Designing a nanobody against a Microbacterium DNA topoisomerase

The target was DNA topoisomerase (ATP-hydrolyzing) from Microbacterium, possibly a single domain of it: MTEKQNLQGRRWLLGITLMAAEQASRVLEVCASVEGDDAALNRALCEEFDINPIDAEVVLSLQVRRFTPASIARMRSELAEMERRIELVEEH

The starting nanobody, numbered sequentially like the target, was: EVQLVESGGGLVQPGGSLRLSCTASGMISGLQRMGWYRQAPGNQRELAATISGFGYTDYADSVKGRFTISRDKNTVYLQMNSLKPEDTAVYYCHLEIRDDSGIFYDYWGQGTQVTVSS

Here is the predicted structure of the unmutated complex.
Amino acid sequence: MTEKQNLQGRRWLLGITLMAAEQASRVLEVCASVEGDDAALNRALCEEFDINPIDAEVVLSLQVRRFTPASIARMRSELAEMERRIELVEEH
Amino acid sequence: EVQLVESGGGLVQPGGSLRLSCTASGMISGLQRMGWYRQAPGNQRELAATISGFGYTDYADSVKGRFTISRDKNTVYLQMNSLKPEDTAVYYCHLEIRDDSGIFYDYWGQGTQVTVSS
């Protein structure tokens, strides 16, 4: 796995986390509405947010402490920093 | 195979505006980012603007407040206002995809020339 691939993976994880944290009420509403097993919940999240099953598992594993305005602000700053890091690696 | 089709470049006077567009063809799954990079003669290619698959934007400091990136499905737009001679460059459309195995792929357009001159 290249340095760029590793950084892109970290950005992906941060991006999914940020998306879910900024839409926490929608995530919880989906969870509350599902009557089936974990597979049904994963499918419901995929449908609601137009994401793939792997992304949905990231959403399902989030700790609710991520949903605070302070955590969201930090994640946005980290995402911007990751953009710069990836650009620097790409130039080498 | 993903292909990018760019349009909207050209010659414009300082203070003018241009709108670039870029459409990604094919079935796109795992979209992470679309964006615009630019390269002036004698310089390295640099980021101008990006928009994530979820709508998060990022801009180079030199274009903030003047450029606006937006996305409609597989098409990305760059609205460039208050253009300056220093914005003269070839603008490249960029697309980043993550596949089901977690491997990232970057796709680049052929580039479109933007020239800002009196």

All structures and binding effects here were predicted from modelled interfaces, not measured.

The F54R+F104L change was predicted to hurt badly relative to the starting design, which served as the baseline. Binder Phe54, in CDR2, had rested against target Ile16, Met19 and Ile51, while Phe104, in CDR3, lay along target Gln5, Gln8, Gly9 and Trp12. The candidate could not be placed reliably. Putting a charge on a hydrophobic patch and removing a broad ring were both plausible costs.

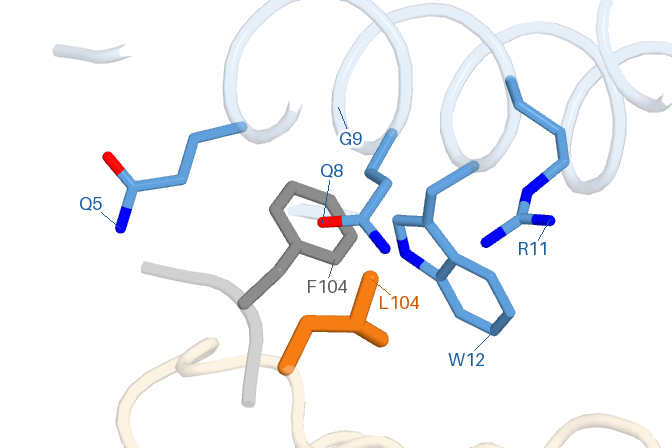
F104L beside target Gln5, Gln8, Gly9 and Trp12, with the old side chain gray, the new one orange and target residues blue. Dashes in these pictures mark polar contacts in a single prediction; a bond that most other predictions lack is treated as absent in the text.

The T50P+F54L+R98F+D106G variant showed far poorer predicted binding, with no dependable pose. Besides changing binder Phe54, it removed the CDR3 residues Arg98, which lay against target Trp12, and Asp106, which formed a salt bridge with target Lys4. Proline might also have distorted CDR2.

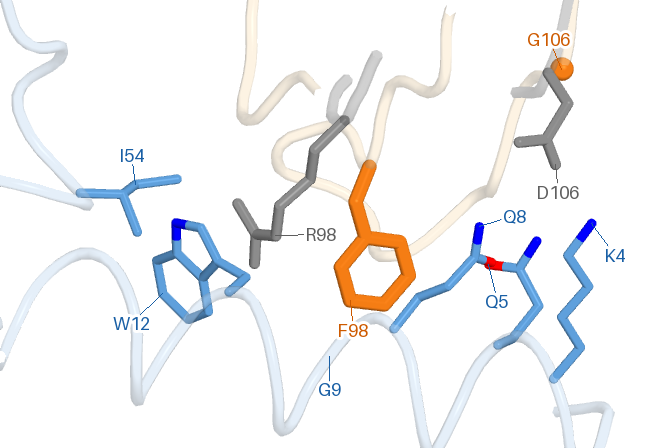
R98F and D106G, overlaid on the baseline pose, near target Lys4 and Trp12.

When F54M+E96H+R98M+I103K was applied, contact with the target was expected to weaken sharply. In CDR3, binder Glu96 had hydrogen-bonded to target Gln8 and paired with Arg11, whereas Ile103 only grazed target Gln5. Histidine could not supply glutamate's negative charge, but with an uncertain pose and several substitutions, no single cause stood out.

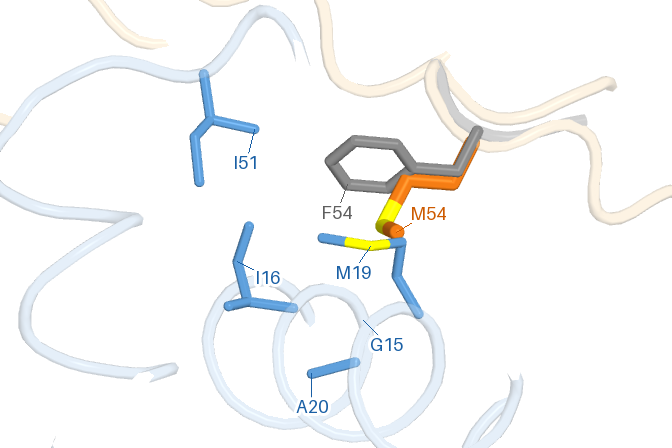
F54M, overlaid on the baseline pose, near target Ile16, Met19 and Ile51.

The R33H+F54L+Y56W+F104H change seemed to hurt predicted binding severely and left the placement unresolved. Binder Arg33, in CDR1, had formed a salt bridge with target Glu83. Binder Tyr56, in CDR2, had touched target Leu18 and hydrogen-bonded to Glu22. Mostly neutral histidine and a tryptophan lacking the hydroxyl were probably poor replacements.

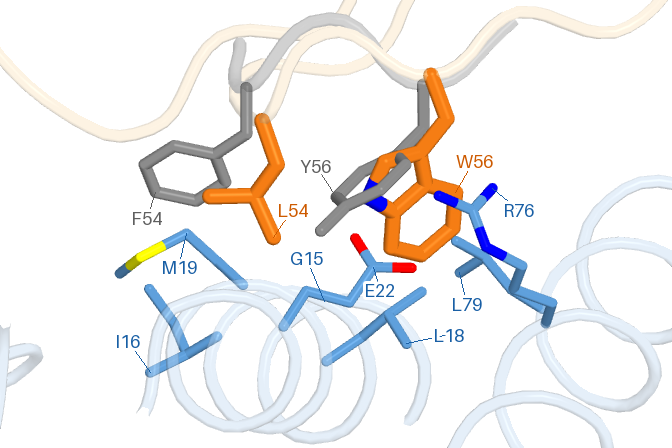
Y56W and F54L, overlaid on the baseline pose, near target Ile16, Leu18, Met19 and Glu22.

The F54V+R98I variant showed much poorer modelled binding and no trustworthy pose. Both new side chains were hydrophobic but short and branched, so they may have failed to reach the target's Met19 patch and Trp12, respectively.

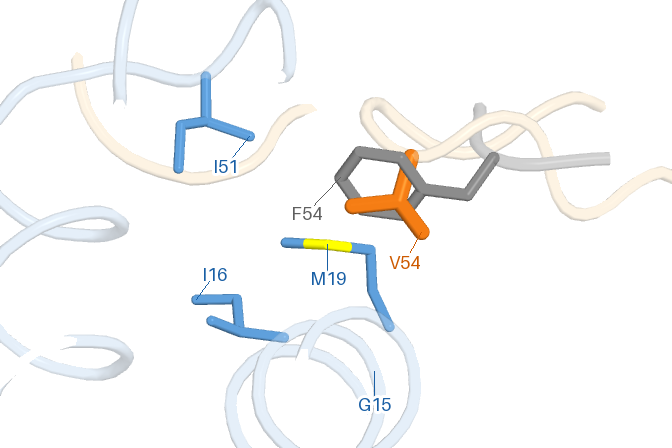
F54V beside target Ile16, Met19 and Ile51.

With F54H+D58Q+I103F+D106Q, binding was predicted to weaken, and the placement was again uncertain. Binder Asp58, in CDR2, had only skimmed target Glu83. The likelier costs were a more polar ring at binder position 54 and the loss of the charge facing target Lys4.

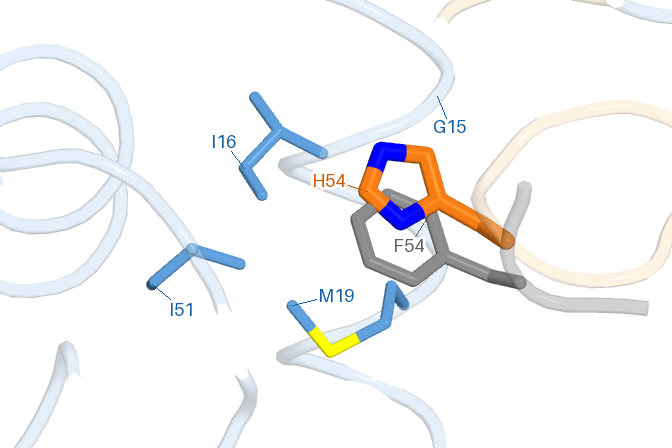
F54H beside target Ile16, Met19 and Ile51.

The I103H change seemed to do essentially nothing to predicted binding. Histidine turned a glancing contact with target Gln5 into packing and a hydrogen bond. Elsewhere, however, the binder's framework Tyr37 lost its hold on target Glu87, which may have offset the gain. The baseline stayed as it was.

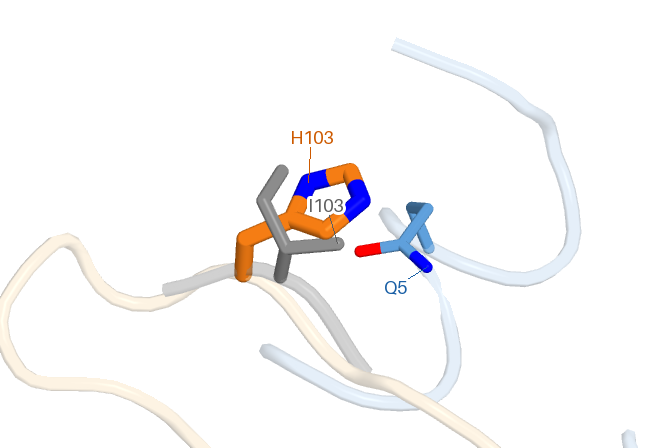
I103H beside target Gln5.

The F54Y+D100E variant showed roughly unchanged predicted binding and was not carried forward. Binder Tyr54 still covered target Ile16 and Met19, trading Ile51 for Gly15, so the patch appeared to accept another six-membered aromatic ring. Position 100 in CDR3 remained peripheral, brushing target Asn52 instead of Ile54.

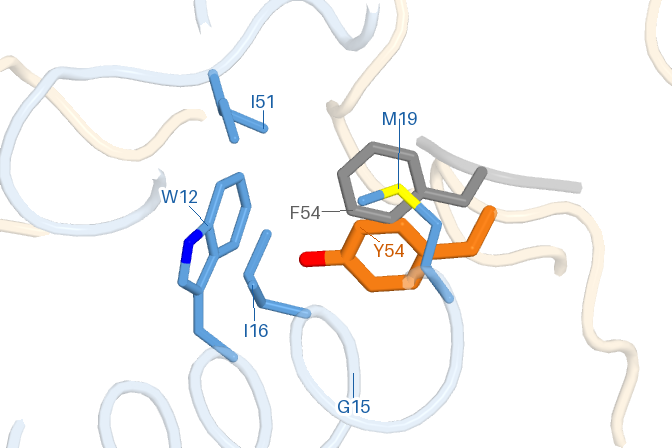
F54Y beside target Gly15, Ile16, Met19 and Ile51.

When Y56H+F104L was applied, the modelled interaction weakened greatly and no clear pose emerged, even with binder Phe54 intact. The shorter histidine might not have reached target Glu22, and leucine offered less surface to target Trp12. Their separate effects were unknown.

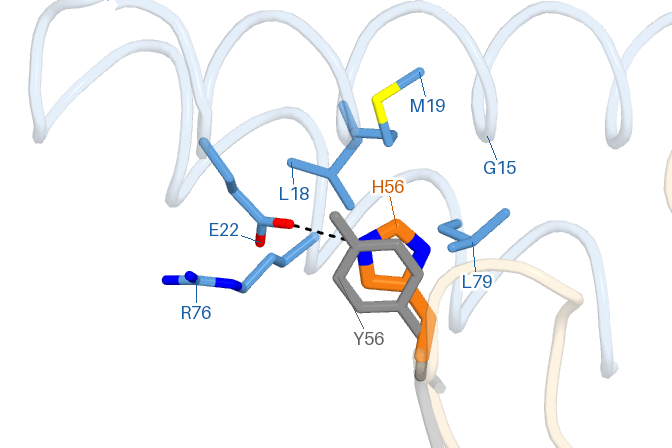
Y56H beside target Leu18, Met19 and Glu22.

The D58P+R98W+D100E+I103E change was predicted to hurt heavily, leaving no reliable arrangement. D100E had already appeared in a tolerated candidate, so suspicion fell on the proline, the added negative charge at binder position 103, or the loss of binder Arg98, whose positive charge can interact favorably with a ring such as target Trp12.

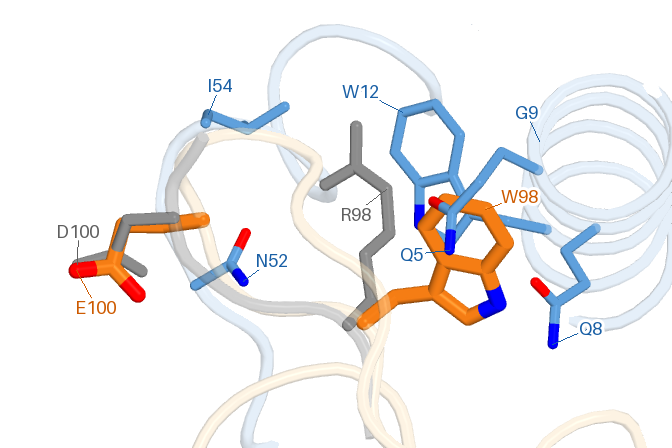
R98W and D100E, overlaid on the baseline pose, near target Trp12, Asn52 and Ile54.

The D58Y+F104T variant showed better predicted binding and became the baseline. Binder Tyr58 settled against target Ala80 and Glu83, plausibly helping by adding surface and removing an acid from beside another acid. Binder Thr104 packed against only target Gln8, but binder Arg33 and Glu96 picked up contacts with Trp12. Binder Leu47 gained a backbone hydrogen bond to target Glu87 as Tyr37 let go of it. Neither substitution could be credited alone, but Phe104 was evidently replaceable in this setting.

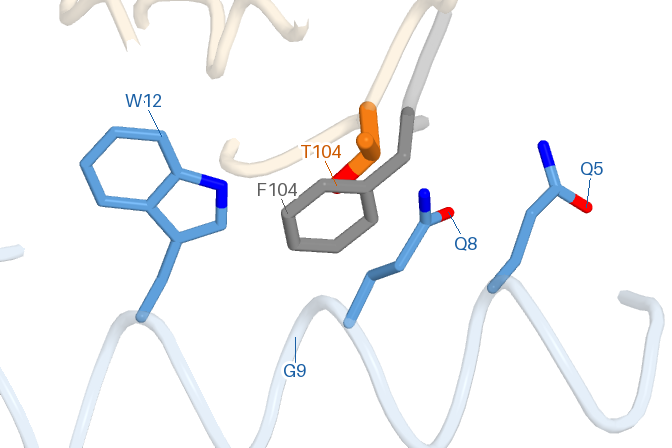
F104T beside target Gln5, Gln8, Gly9 and Trp12.

With D99L, contact with the target was expected to weaken relative to this new baseline. The backbone hydrogen bond from this CDR3 position to target Asn52 survived, and binder Thr104 even gained one to target Gln8. The contacts did not explain the decline.

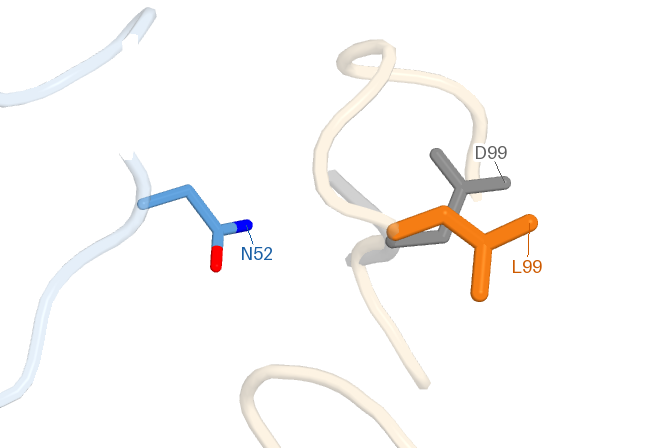
D99L beside target Asn52.

The Y58W+E96W change seemed to damage predicted binding greatly, and the binder found no settled position. Its Glu96 had been hydrogen-bonding to target Gln8 and Trp12 while pairing with Arg11. A bulky, neutral ring probably suited that polar site poorly, although the larger ring at binder position 58 could also have contributed.

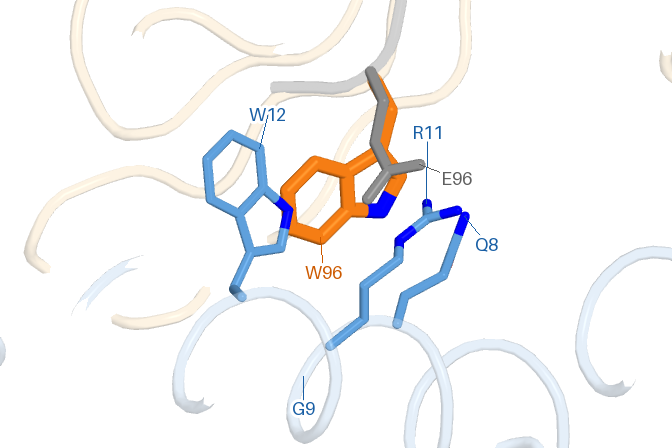
E96W, overlaid on the baseline pose, near target Gln8, Arg11 and Trp12.

The R98Y+D99E variant showed far poorer computed binding, without a credible pose. In this baseline, binder Arg98 both lay against target Trp12 and formed a salt bridge with Asp55, which tyrosine could not reproduce. Changing the neighboring binder Asp99 may have added to the cost.

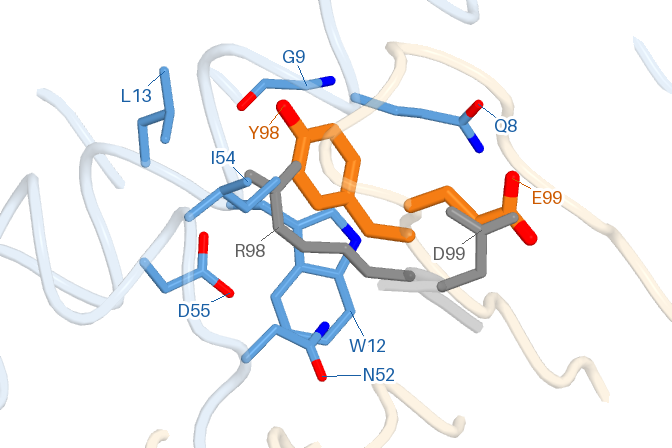
R98Y and D99E, overlaid on the baseline pose, near target Trp12, Asn52 and Asp55.

When T50N was applied, binding was predicted to strengthen, and this candidate became the baseline. Binder Thr50, in CDR2, had scarcely reached target Glu83, whereas the longer asparagine hydrogen-bonded to it. An amide donor facing a carboxylate was a likely source of the gain, alongside new packing of binder Leu31 on target Ile16 and binder Asp100 on target Asn52.

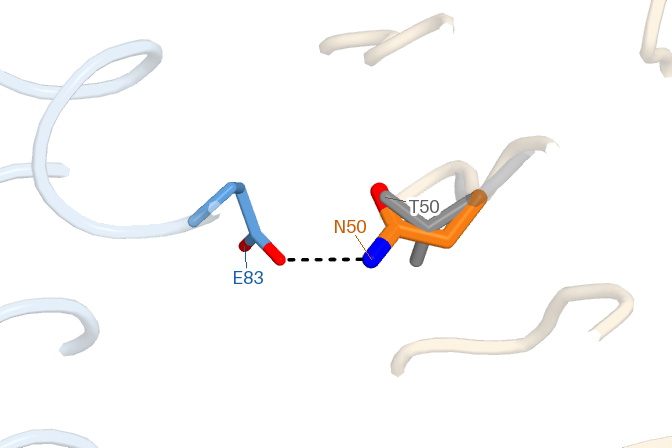
T50N beside target Glu83.

The R33K+S52N+Y58R+T104F change was predicted to help and was kept. The pose shifted. Binder Lys33 gave up arginine's packing on target Arg11 and Trp12 but formed salt bridges with both Glu83 and Glu90. Binder Arg58 left target Ala80 and paired with Glu87, despite the nearby Arg84. The restored binder Phe104 again covered target Gln5, Gln8, Gly9 and Trp12, while the binder's own Asn52, in CDR2, made no steady contact. Framework residues Tyr37, Arg45 and Leu47 engaged target Glu90 and Glu91, though binder Leu31 lost its packing. Better charge matching was a reasonable explanation, but no substitution was isolated.

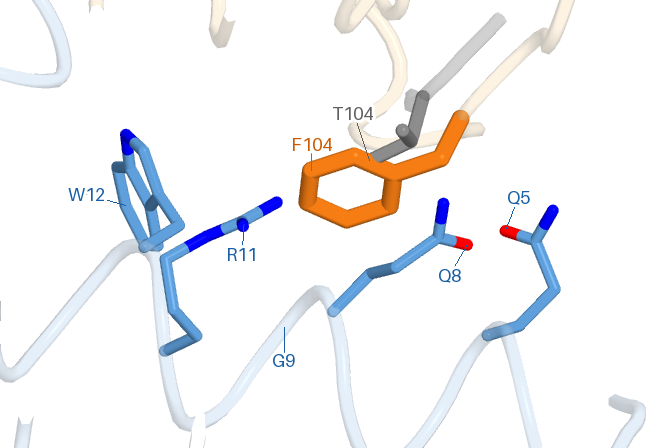
T104F beside target Gln5, Gln8, Gly9 and Trp12.

This candidate was the best overall, with a confidently modelled interface and far better predicted binding than the start. Its net substitutions were R33K+T50N+S52N+D58R, and its sequence was: EVQLVESGGGLVQPGGSLRLSCTASGMISGLQKMGWYRQAPGNQRELAANINGFGYTRYADSVKGRFTISRDKNTVYLQMNSLKPEDTAVYYCHLEIRDDSGIFYDYWGQGTQVTVSS

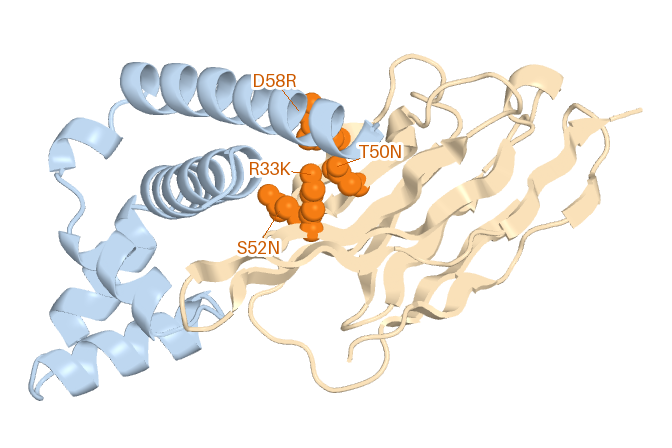
The final complex, with the target pale blue, the binder pale orange and side chains differing from the start as orange spheres.

Along the target's acidic stretch of Glu83, Glu87, Glu90 and Glu91, the predictions favored positive charges and hydrogen-bond donors: binder Lys33, Arg58 and Asn50, whose partner was finally Glu87, supported by the framework. They favored phenylalanine or tyrosine at binder position 54 for target Ile16 and Met19, and Tyr56 for target Glu22. In CDR3, they favored keeping Glu96 and Asp106 opposite target Arg11 and Lys4, Arg98 against target Trp12, and Asp99. Phenylalanine at position 104 packed broadly, though threonine also appeared in an improved design.

The predictions argued against prolines in CDR2, aliphatic or more polar replacements for binder Phe54 other than tyrosine, and loss of the charges at binder positions 96, 98 and 106. Those warnings all came from combined substitutions, so the blame on any one remained tentative.